# Redesigning a minibinder against a coral death domain

The target was a death domain-containing protein from Stylophora pistillata.

Target sequence: MKDSLAYRGDDQEHANFYANQQPVTSGSGKPQFKQGTPSDDELEHLASNLGDAWKTLGRRLRIKDPKLEEIRQSNEVLSEKGYQMLRHWKGVKGSDATYQILGQALQHVLVNLRELAEEFCYEQQ

Starting binder sequence: NEELRELLRIVNRAIYELHKVQKANIRAEREAERRGIKSKEGRAQYKMLSKTANELEEIEDKLQAIRQAIIERLQ

Predicted structure:
Amino acid sequence: MKDSLAYRGDDQEHANFYANQQPVTSGSGKPQFKQGTPSDDELEHLASNLGDAWKTLGRRLRIKDPKLEEIRQSNEVLSEKGYQMLRHWKGVKGSDATYQILGQALQHVLVNLRELAEEFCYEQQ
Amino acid sequence: NEELRELLRIVNRAIYELHKVQKANIRAEREAERRGIKSKEGRAQYKMLSKTANELEEIEDKLQAIRQAIIERLQ
């Protein structure tokens, strides 16, 4: 019998990274997403922190590749690419451009910006 | 249902490996852009890596749908 203590917690840890999070109502005690949609000022601050992740985040927000390429080519400054991507997302989704959707996208393993999701998308305390 | 739990473990592992491929492709895409898209070869490589990123996301979506279907059957 081979040793088979399969304690590869990294597989469980990575596999659970996608857990669907739903907006929770007040009173749950767990971190909850803010209700509503981010302001343009909030999106600008977020964009200043995205760096090279802006395009990957755009894919998770389901912006199509031709639009992402248009944004990349039309903006020389990296933070502006991120801002125009987020503005496009908000403009297309309107009231559906929620903090929950943004926060889940920021926490996706390919984006991996959990601290930004916690700062911008969750209710404090 | 042990058969479904084993399938779920295998699907989770496949998704984990797919993420490794996705991360490597993203790094290559960023590096190609950083080197500059000045030559025909550089532009072609960047476009191929971007197309690949979209294709890999489609594959992930299908694997995640399969994973979710298994989870629902277990409950």

All structures and outcomes described here came from computation, and none was measured in the laboratory.

## Design 1: N12F and R30Y

Binder Asn12 had no stable partner, while Arg30 lay against target Asp52 and hydrogen-bonded to its backbone and to Thr56. With N12F and R30Y, the design ranked lower, leaving the starting sequence as the running best. Phe12 reached target Tyr18, and Tyr30 still bonded to Asp52 but not Thr56. A rigid ring may fit position 30 less well than a flexible chain, though either replacement could have been responsible.

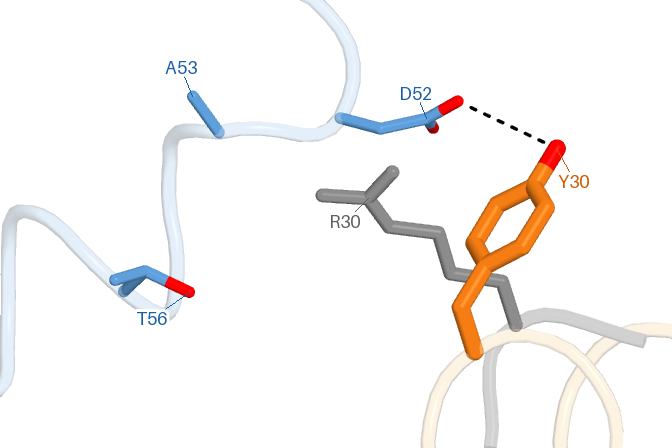
R30Y is shown with the old side chain in gray, the new one in orange, and target Asp52, Ala53 and Thr56 in blue. Only one of the repeated predictions is pictured each time, with dashes for its possible hydrogen bonds; the description keeps to bonds found in a majority of the models.

## Design 2: I26L and E33K

Binder Ile26 rested on target Leu110, and Glu33 formed salt bridges with target Arg72 and Lys81. I26L with E33K brought a large predicted loss and was discarded. Leu26 only grazed the target, Lys33 faced the like charge of Arg72, and binder Arg30 lost hold of target Asp52. Turning attraction into repulsion was probably the greater cost.

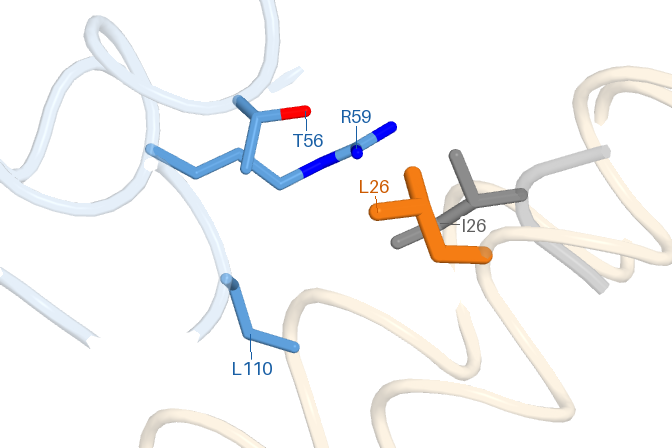
I26L is shown beside target Thr56, Arg59 and Leu110.

## Design 3: E29N and A53E

Binder Glu29 paired with target Lys55 and Arg59, and binder Ala53 sat against that same arginine. After E29N and A53E, the modelled interface deteriorated, so neither was kept. Glu53 gained a salt bridge to Arg59, but neutral Asn29 scarcely reached Lys55. The new pairing apparently could not replace those lost at position 29.

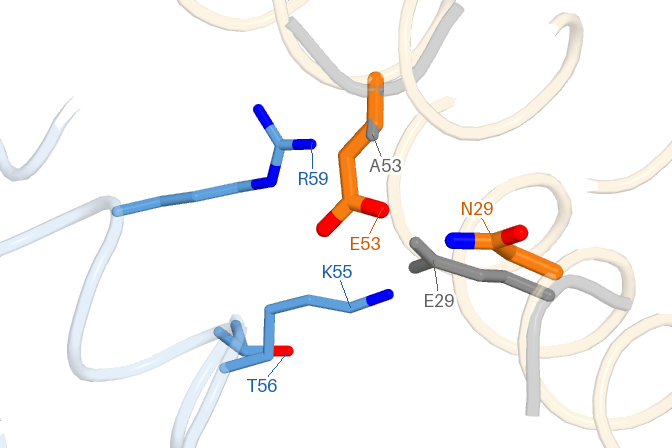
A53E and E29N appear with target Lys55, Thr56 and Arg59.

## Design 4: Y46W and R67F

Binder Tyr46 hydrogen-bonded to target Lys55 and Arg72 and leaned on the latter, whereas binder Arg67 had no lasting contact. Y46W with R67F was predicted to bind worse and was dropped. Trp46 lay against target Glu69 without those bonds, binder Ser50 lost its bond to Lys55, and Phe67 found no partner. The tyrosine hydroxyl likely suited this charged patch better than a larger ring.

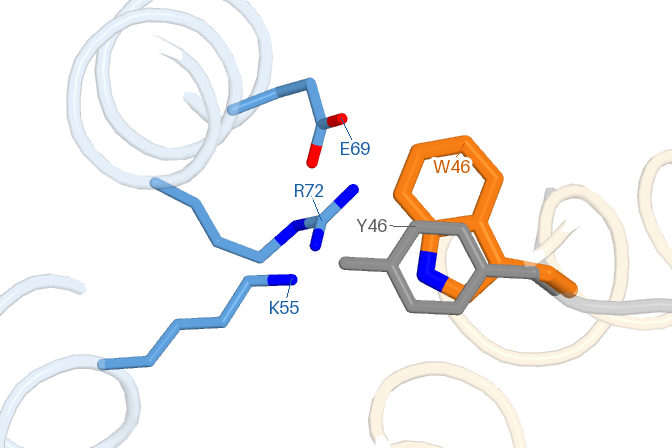
Y46W is shown near target Lys55, Glu69 and Arg72, with the old binder laid onto the new pose.

## Design 5: G42A and S50Q

In the binder's second helix, Gly42 made no stable target contact and Ser50 hydrogen-bonded to target Lys55. G42A with S50Q ranked higher and became the running best. The pose shifted, Gln50 and Tyr46 bonded to target Glu69, and binder Glu33 added a salt bridge to Lys55 and packing against Arg72. Glutamine's reach may have helped, and Ala42, still without a partner, may have steadied the helix.

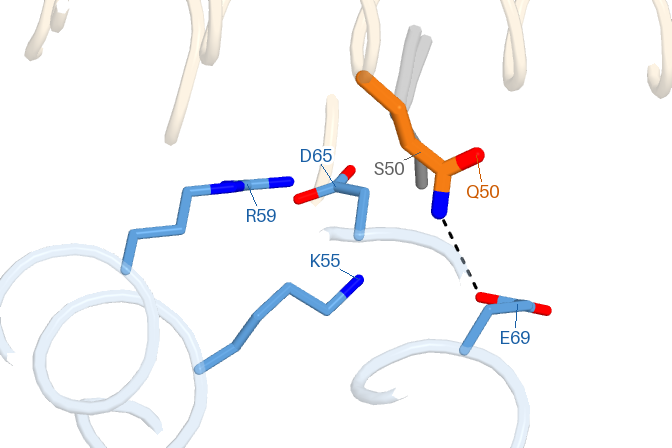
S50Q is shown among target Lys55, Arg59, Asp65 and Glu69.

## Design 6: L56F and E57M

Binder Leu56 had no regular partner, and Glu57 now formed a salt bridge only with target Arg60. L56F and E57M gave a predicted gain, and both were carried into the running best. Met57 lay along target Arg59, Arg60 and Arg62, binder Tyr46 settled against target Glu69, and Phe56 made no lasting contact. Arginine has a hydrocarbon stem beneath its charged tip, which methionine may have exploited, although the two replacements were not tested separately.

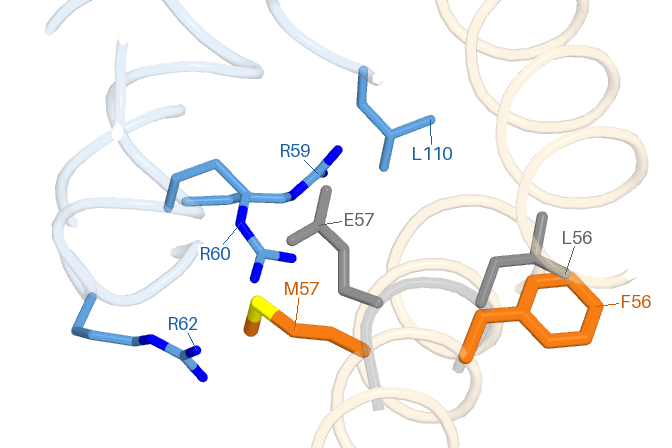
E57M and L56F appear with target Arg59, Arg60, Arg62 and Leu110.

## Design 7: Q50W and A53E

In the running best, Gln50 only brushed target Lys55, Arg59, Asp65 and Glu69, while binder Ala53 rested on Arg59. Q50W with A53E ranked about the same and was not adopted. Trp50 covered target Asp65, Pro66 and Glu69, and Glu53 stayed against Arg59. Any benefit may have been offset as binder Glu29 neared the like charge of Asp65 and Met57 left target Arg60.

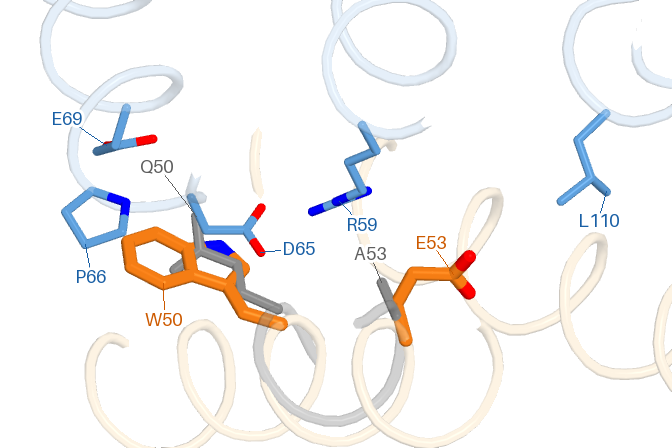
Q50W and A53E are shown near target Arg59, Asp65, Pro66 and Glu69, with the old binder laid onto the new pose.

## Design 8: Y46K and Q50L

Binder Tyr46 hydrogen-bonded to target Lys55, Glu69 and Arg72, beside the loosely engaged Gln50. Y46K and Q50L were predicted to impair binding, and the running best stood. Lys46 paired with Glu69 but sat close to positive Lys55 and Arg72, while Leu50 met target Asp65. A patch of mixed charges plausibly favors a neutral group that can both donate and accept hydrogen bonds.

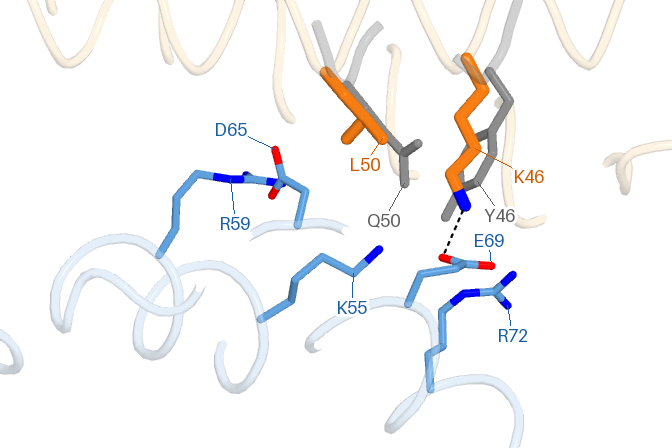
Y46K and Q50L appear with target Lys55, Arg59, Asp65, Glu69 and Arg72.

## Design 9: Q50K and A53R

Binder Gln50 skimmed the surface, and binder Ala53 touched target Arg59. With Q50K and A53R, the design ranked far lower and was discarded. Lys50 hardly reached target Asp65, while Arg53 paired with it but pressed against positive Arg59. The pose moved, separating binder Glu29 from Lys55 and binder Arg30 from Asp52. Extra positive charge near Arg59 may thus have disturbed contacts on the other helix.

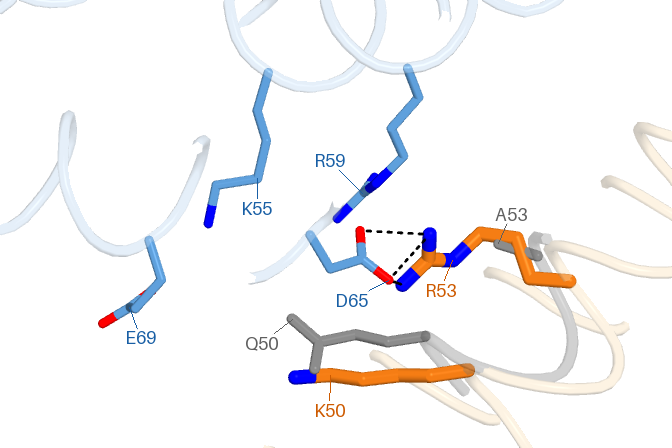
A53R and Q50K are shown with target Lys55, Arg59, Asp65 and Glu69.

## Design 10: E29A and E60L

Binder Glu29 bridged target Lys55 and Arg59, while Glu60 paired with target Arg60 and hydrogen-bonded to His108. E29A with E60L was predicted to bind far worse and was dropped. The binder could not be placed reliably, so its new contacts were unknown. Removing both acids probably cost too much attraction to the target's basic surface.

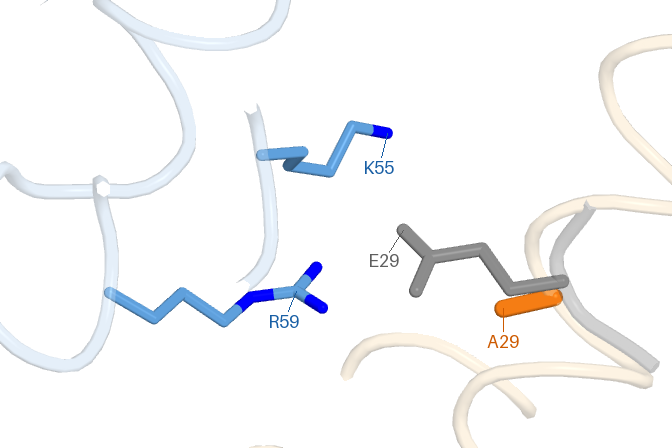
E29A is shown near target Lys55 and Arg59, with the variant laid onto the earlier design's pose.

## Design 11: R30Y and Y46D

Binder Arg30 touched target Leu5 and Asp52, bonding to the latter's backbone, and Tyr46 bonded to target Lys55, Glu69 and Arg72. R30Y and Y46D produced a predicted loss and were not kept. In a shifted pose, Tyr30 still engaged Asp52, but Asp46 had no stable partner. Aspartate was probably too short to stand in for tyrosine, though the ring at position 30 may also have contributed.

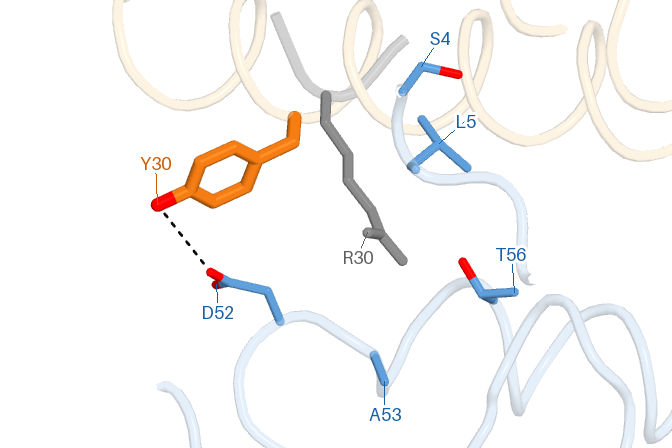
R30Y appears beside target Ser4, Leu5, Asp52, Ala53 and Thr56.

## Design 12: E33K and D61L

Binder Glu33 formed salt bridges with target Lys55 and Arg72 despite nearby Glu69, and binder Asp61 paired with target Arg62. E33K with D61L ranked far below the running best, which stayed in place. No trustworthy pose emerged. This second large predicted loss involving E33K suggested that position 33 needs its acid, although the replacement was never tested alone.

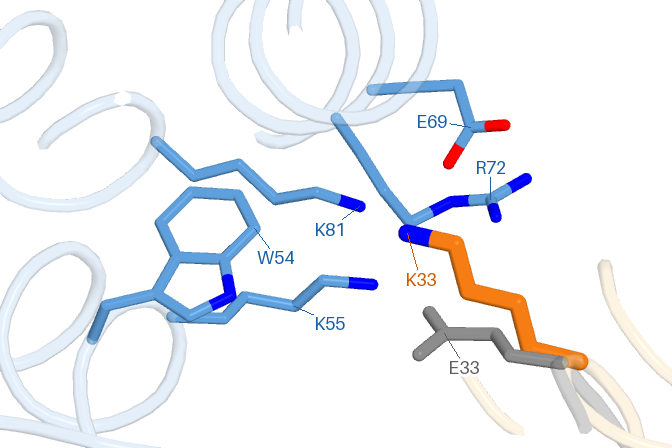
E33K is shown near target Trp54, Lys55, Glu69, Arg72 and Lys81, with the variant laid onto the earlier design's pose.

## Design 13: Q50R and M57D

Binder Gln50 made only glancing contacts, while Met57 lay across target Arg59, Arg60 and Arg62. Q50R and M57D left predicted binding about unchanged and were not adopted. Arg50 formed salt bridges with target Asp65 and Glu69, Asp57 paired with Arg60, and binder Asn54 lost its bond to Asp65. The new charge pairs may simply have balanced the lost packing and hydrogen bonding.

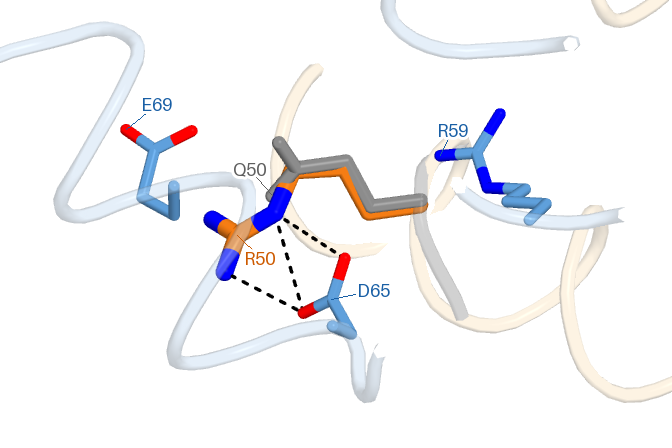
Q50R is shown near target Arg59, Asp65 and Glu69, with the old binder laid onto the new pose.

## Design 14: Y16Q and I26V

Binder Tyr16 nestled among target Tyr7, His14 and Tyr18, hydrogen-bonding to Tyr7, and Ile26 touched target Leu5 and Leu110. Y16Q with I26V ranked about level with the running best, which was retained. Gln16 had no steady partner, Val26 only grazed target Thr56 and Leu110, and binder Glu60 gained packing against His108. The contacts did not explain why losing so much cost so little.

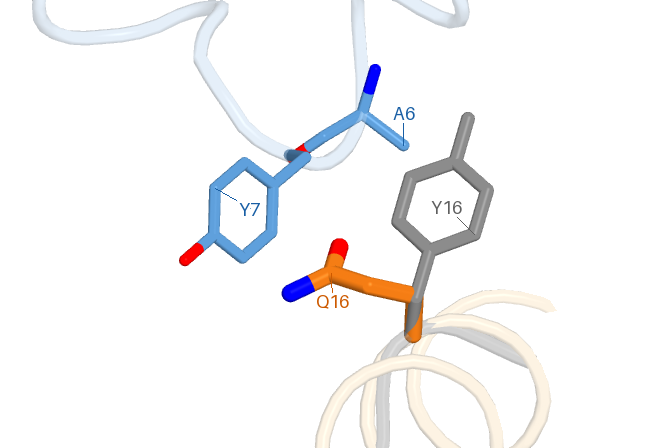
Y16Q is shown near target Ala6 and Tyr7, with the old binder laid onto the new pose.

## Design 15: I37F and Q50F

Ile37, in the binder's loop, just reached target Arg72, and Gln50 was similarly loose. The modelled interface deteriorated with I37F and Q50F, so both were dropped. Phe37 still only brushed Arg72, while Phe50 lay on target Asp65 and Glu69. The contacts gave no clear reason, since tryptophan had covered the same acids in design 7 without a net predicted loss.

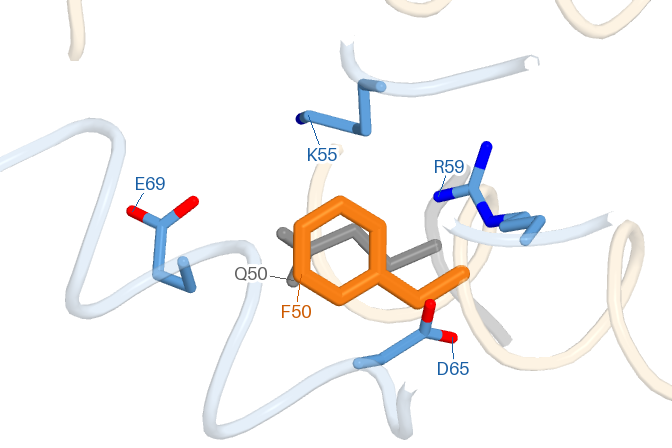
Q50F appears with target Lys55, Arg59, Asp65 and Glu69.

## Design 16: N54I and M57H

Binder Asn54 hydrogen-bonded to target Asp65, and Met57 spanned target Arg59, Arg60 and Arg62. N54I with M57H ranked lower and was set aside. The pose shifted, Ile54 touched Asp65 without bonding, and His57 bonded to and rested on Arg60 alone. At target Glu69, binder Gln50 gained a bond while Tyr46 lost packing. Giving Asp65 a nonpolar neighbor in place of a polar partner may have contributed to the predicted loss.

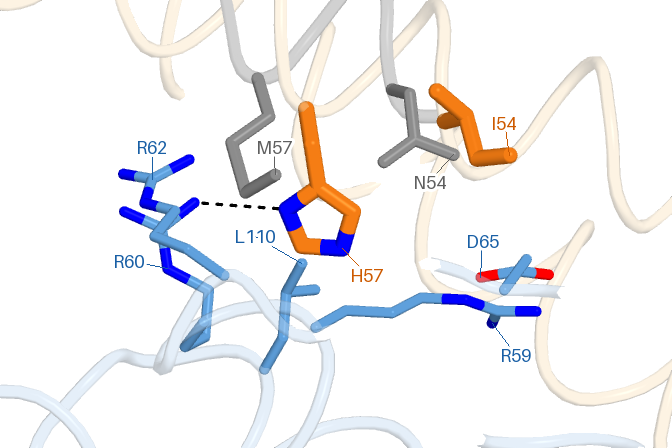
M57H and N54I are shown with target Arg59, Arg60, Arg62 and Asp65.

## Design 17: R27A and A53M

Binder Arg27 scarcely met target Leu5, and binder Ala53 sat against target Arg59. R27A and A53M brought neither a predicted gain nor a loss, and the running best stood. Ala27 had no stable contact, and Met53 remained on Arg59. Binder Glu29 added packing against target Lys55, and Arg67 took over from Tyr16 at target Tyr18. Position 53 seemed to have room for a longer neutral chain.

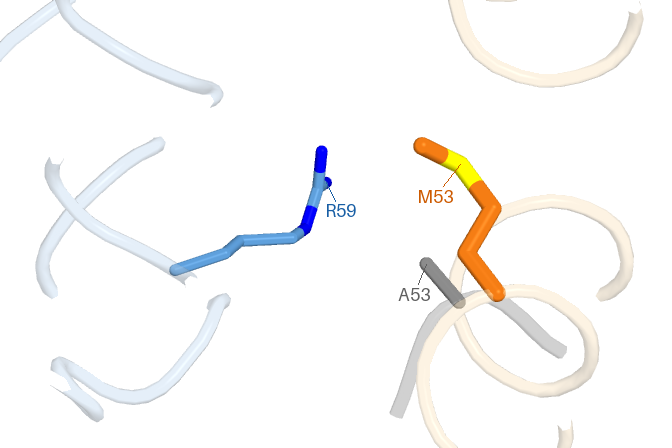
A53M is shown beside target Arg59.

## Design 18: K23E and R30M

Binder Lys23 lay against target Leu5 and Leu110, while Arg30 touched Leu5 and Asp52 and bonded to the Asp52 backbone. K23E with R30M was predicted to bind about equally well and was not adopted. Glu23 kept only the Leu5 contact, and Met30 only the packing against Asp52. The backbone hydrogen bond therefore appeared dispensable, at least in this combination.

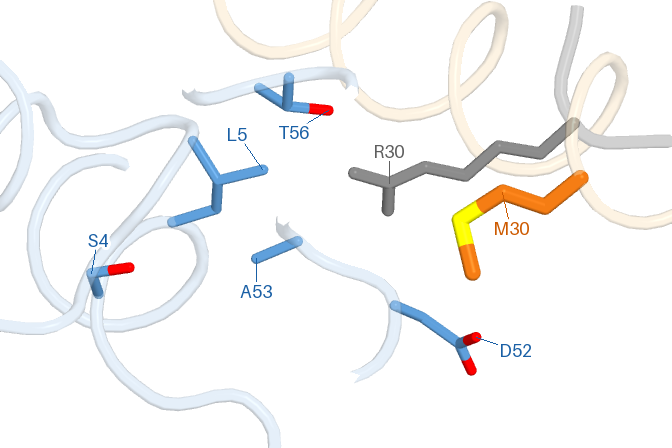
R30M appears with target Ser4, Leu5, Asp52, Ala53 and Thr56.

## The final design

The overall best was design 6, carrying G42A, S50Q, L56F and E57M. It ranked higher than the starting binder, and its interface was predicted with confidence.

Final binder sequence: NEELRELLRIVNRAIYELHKVQKANIRAEREAERRGIKSKEARAQYKMLQKTANEFMEIEDKLQAIRQAIIERLQ

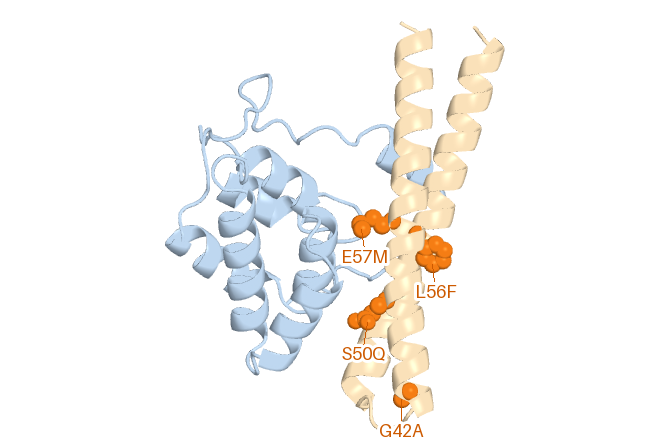
The final complex is shown with the target in pale blue, the binder in pale orange, and side chains that differ from the start as orange spheres.

## What this target wants from a binder

The predictions favored acidic side chains facing the target's basic surface: binder Glu29 against Lys55 and Arg59, Glu33 against Lys55 and Arg72, Glu60 against Arg60 and His108, and Asp61 against Arg62. Every design that replaced one of these ranked lower, usually far lower. They also favored tyrosine at binder position 46, bonding to target Lys55, Glu69 and Arg72, over tryptophan, lysine or aspartate. Because replacements always came in pairs, each of these assignments is an inference.

The predicted gains came from glutamine at binder position 50 together with alanine at 42, and from methionine at 57, lying along the target's arginines, together with phenylalanine at 56. Arginine at 50 with aspartate at 57 was a comparable alternative. Binder positions 16, 23, 26 and 27 tolerated reduced contact, and position 30 accepted flexible arginine or methionine, whereas both designs with tyrosine there ranked lower.

Above all, the predictions argued against stripping away the key acids, reversing the charge at binder position 33, or making positions 50 and 53 both positive beside target Arg59.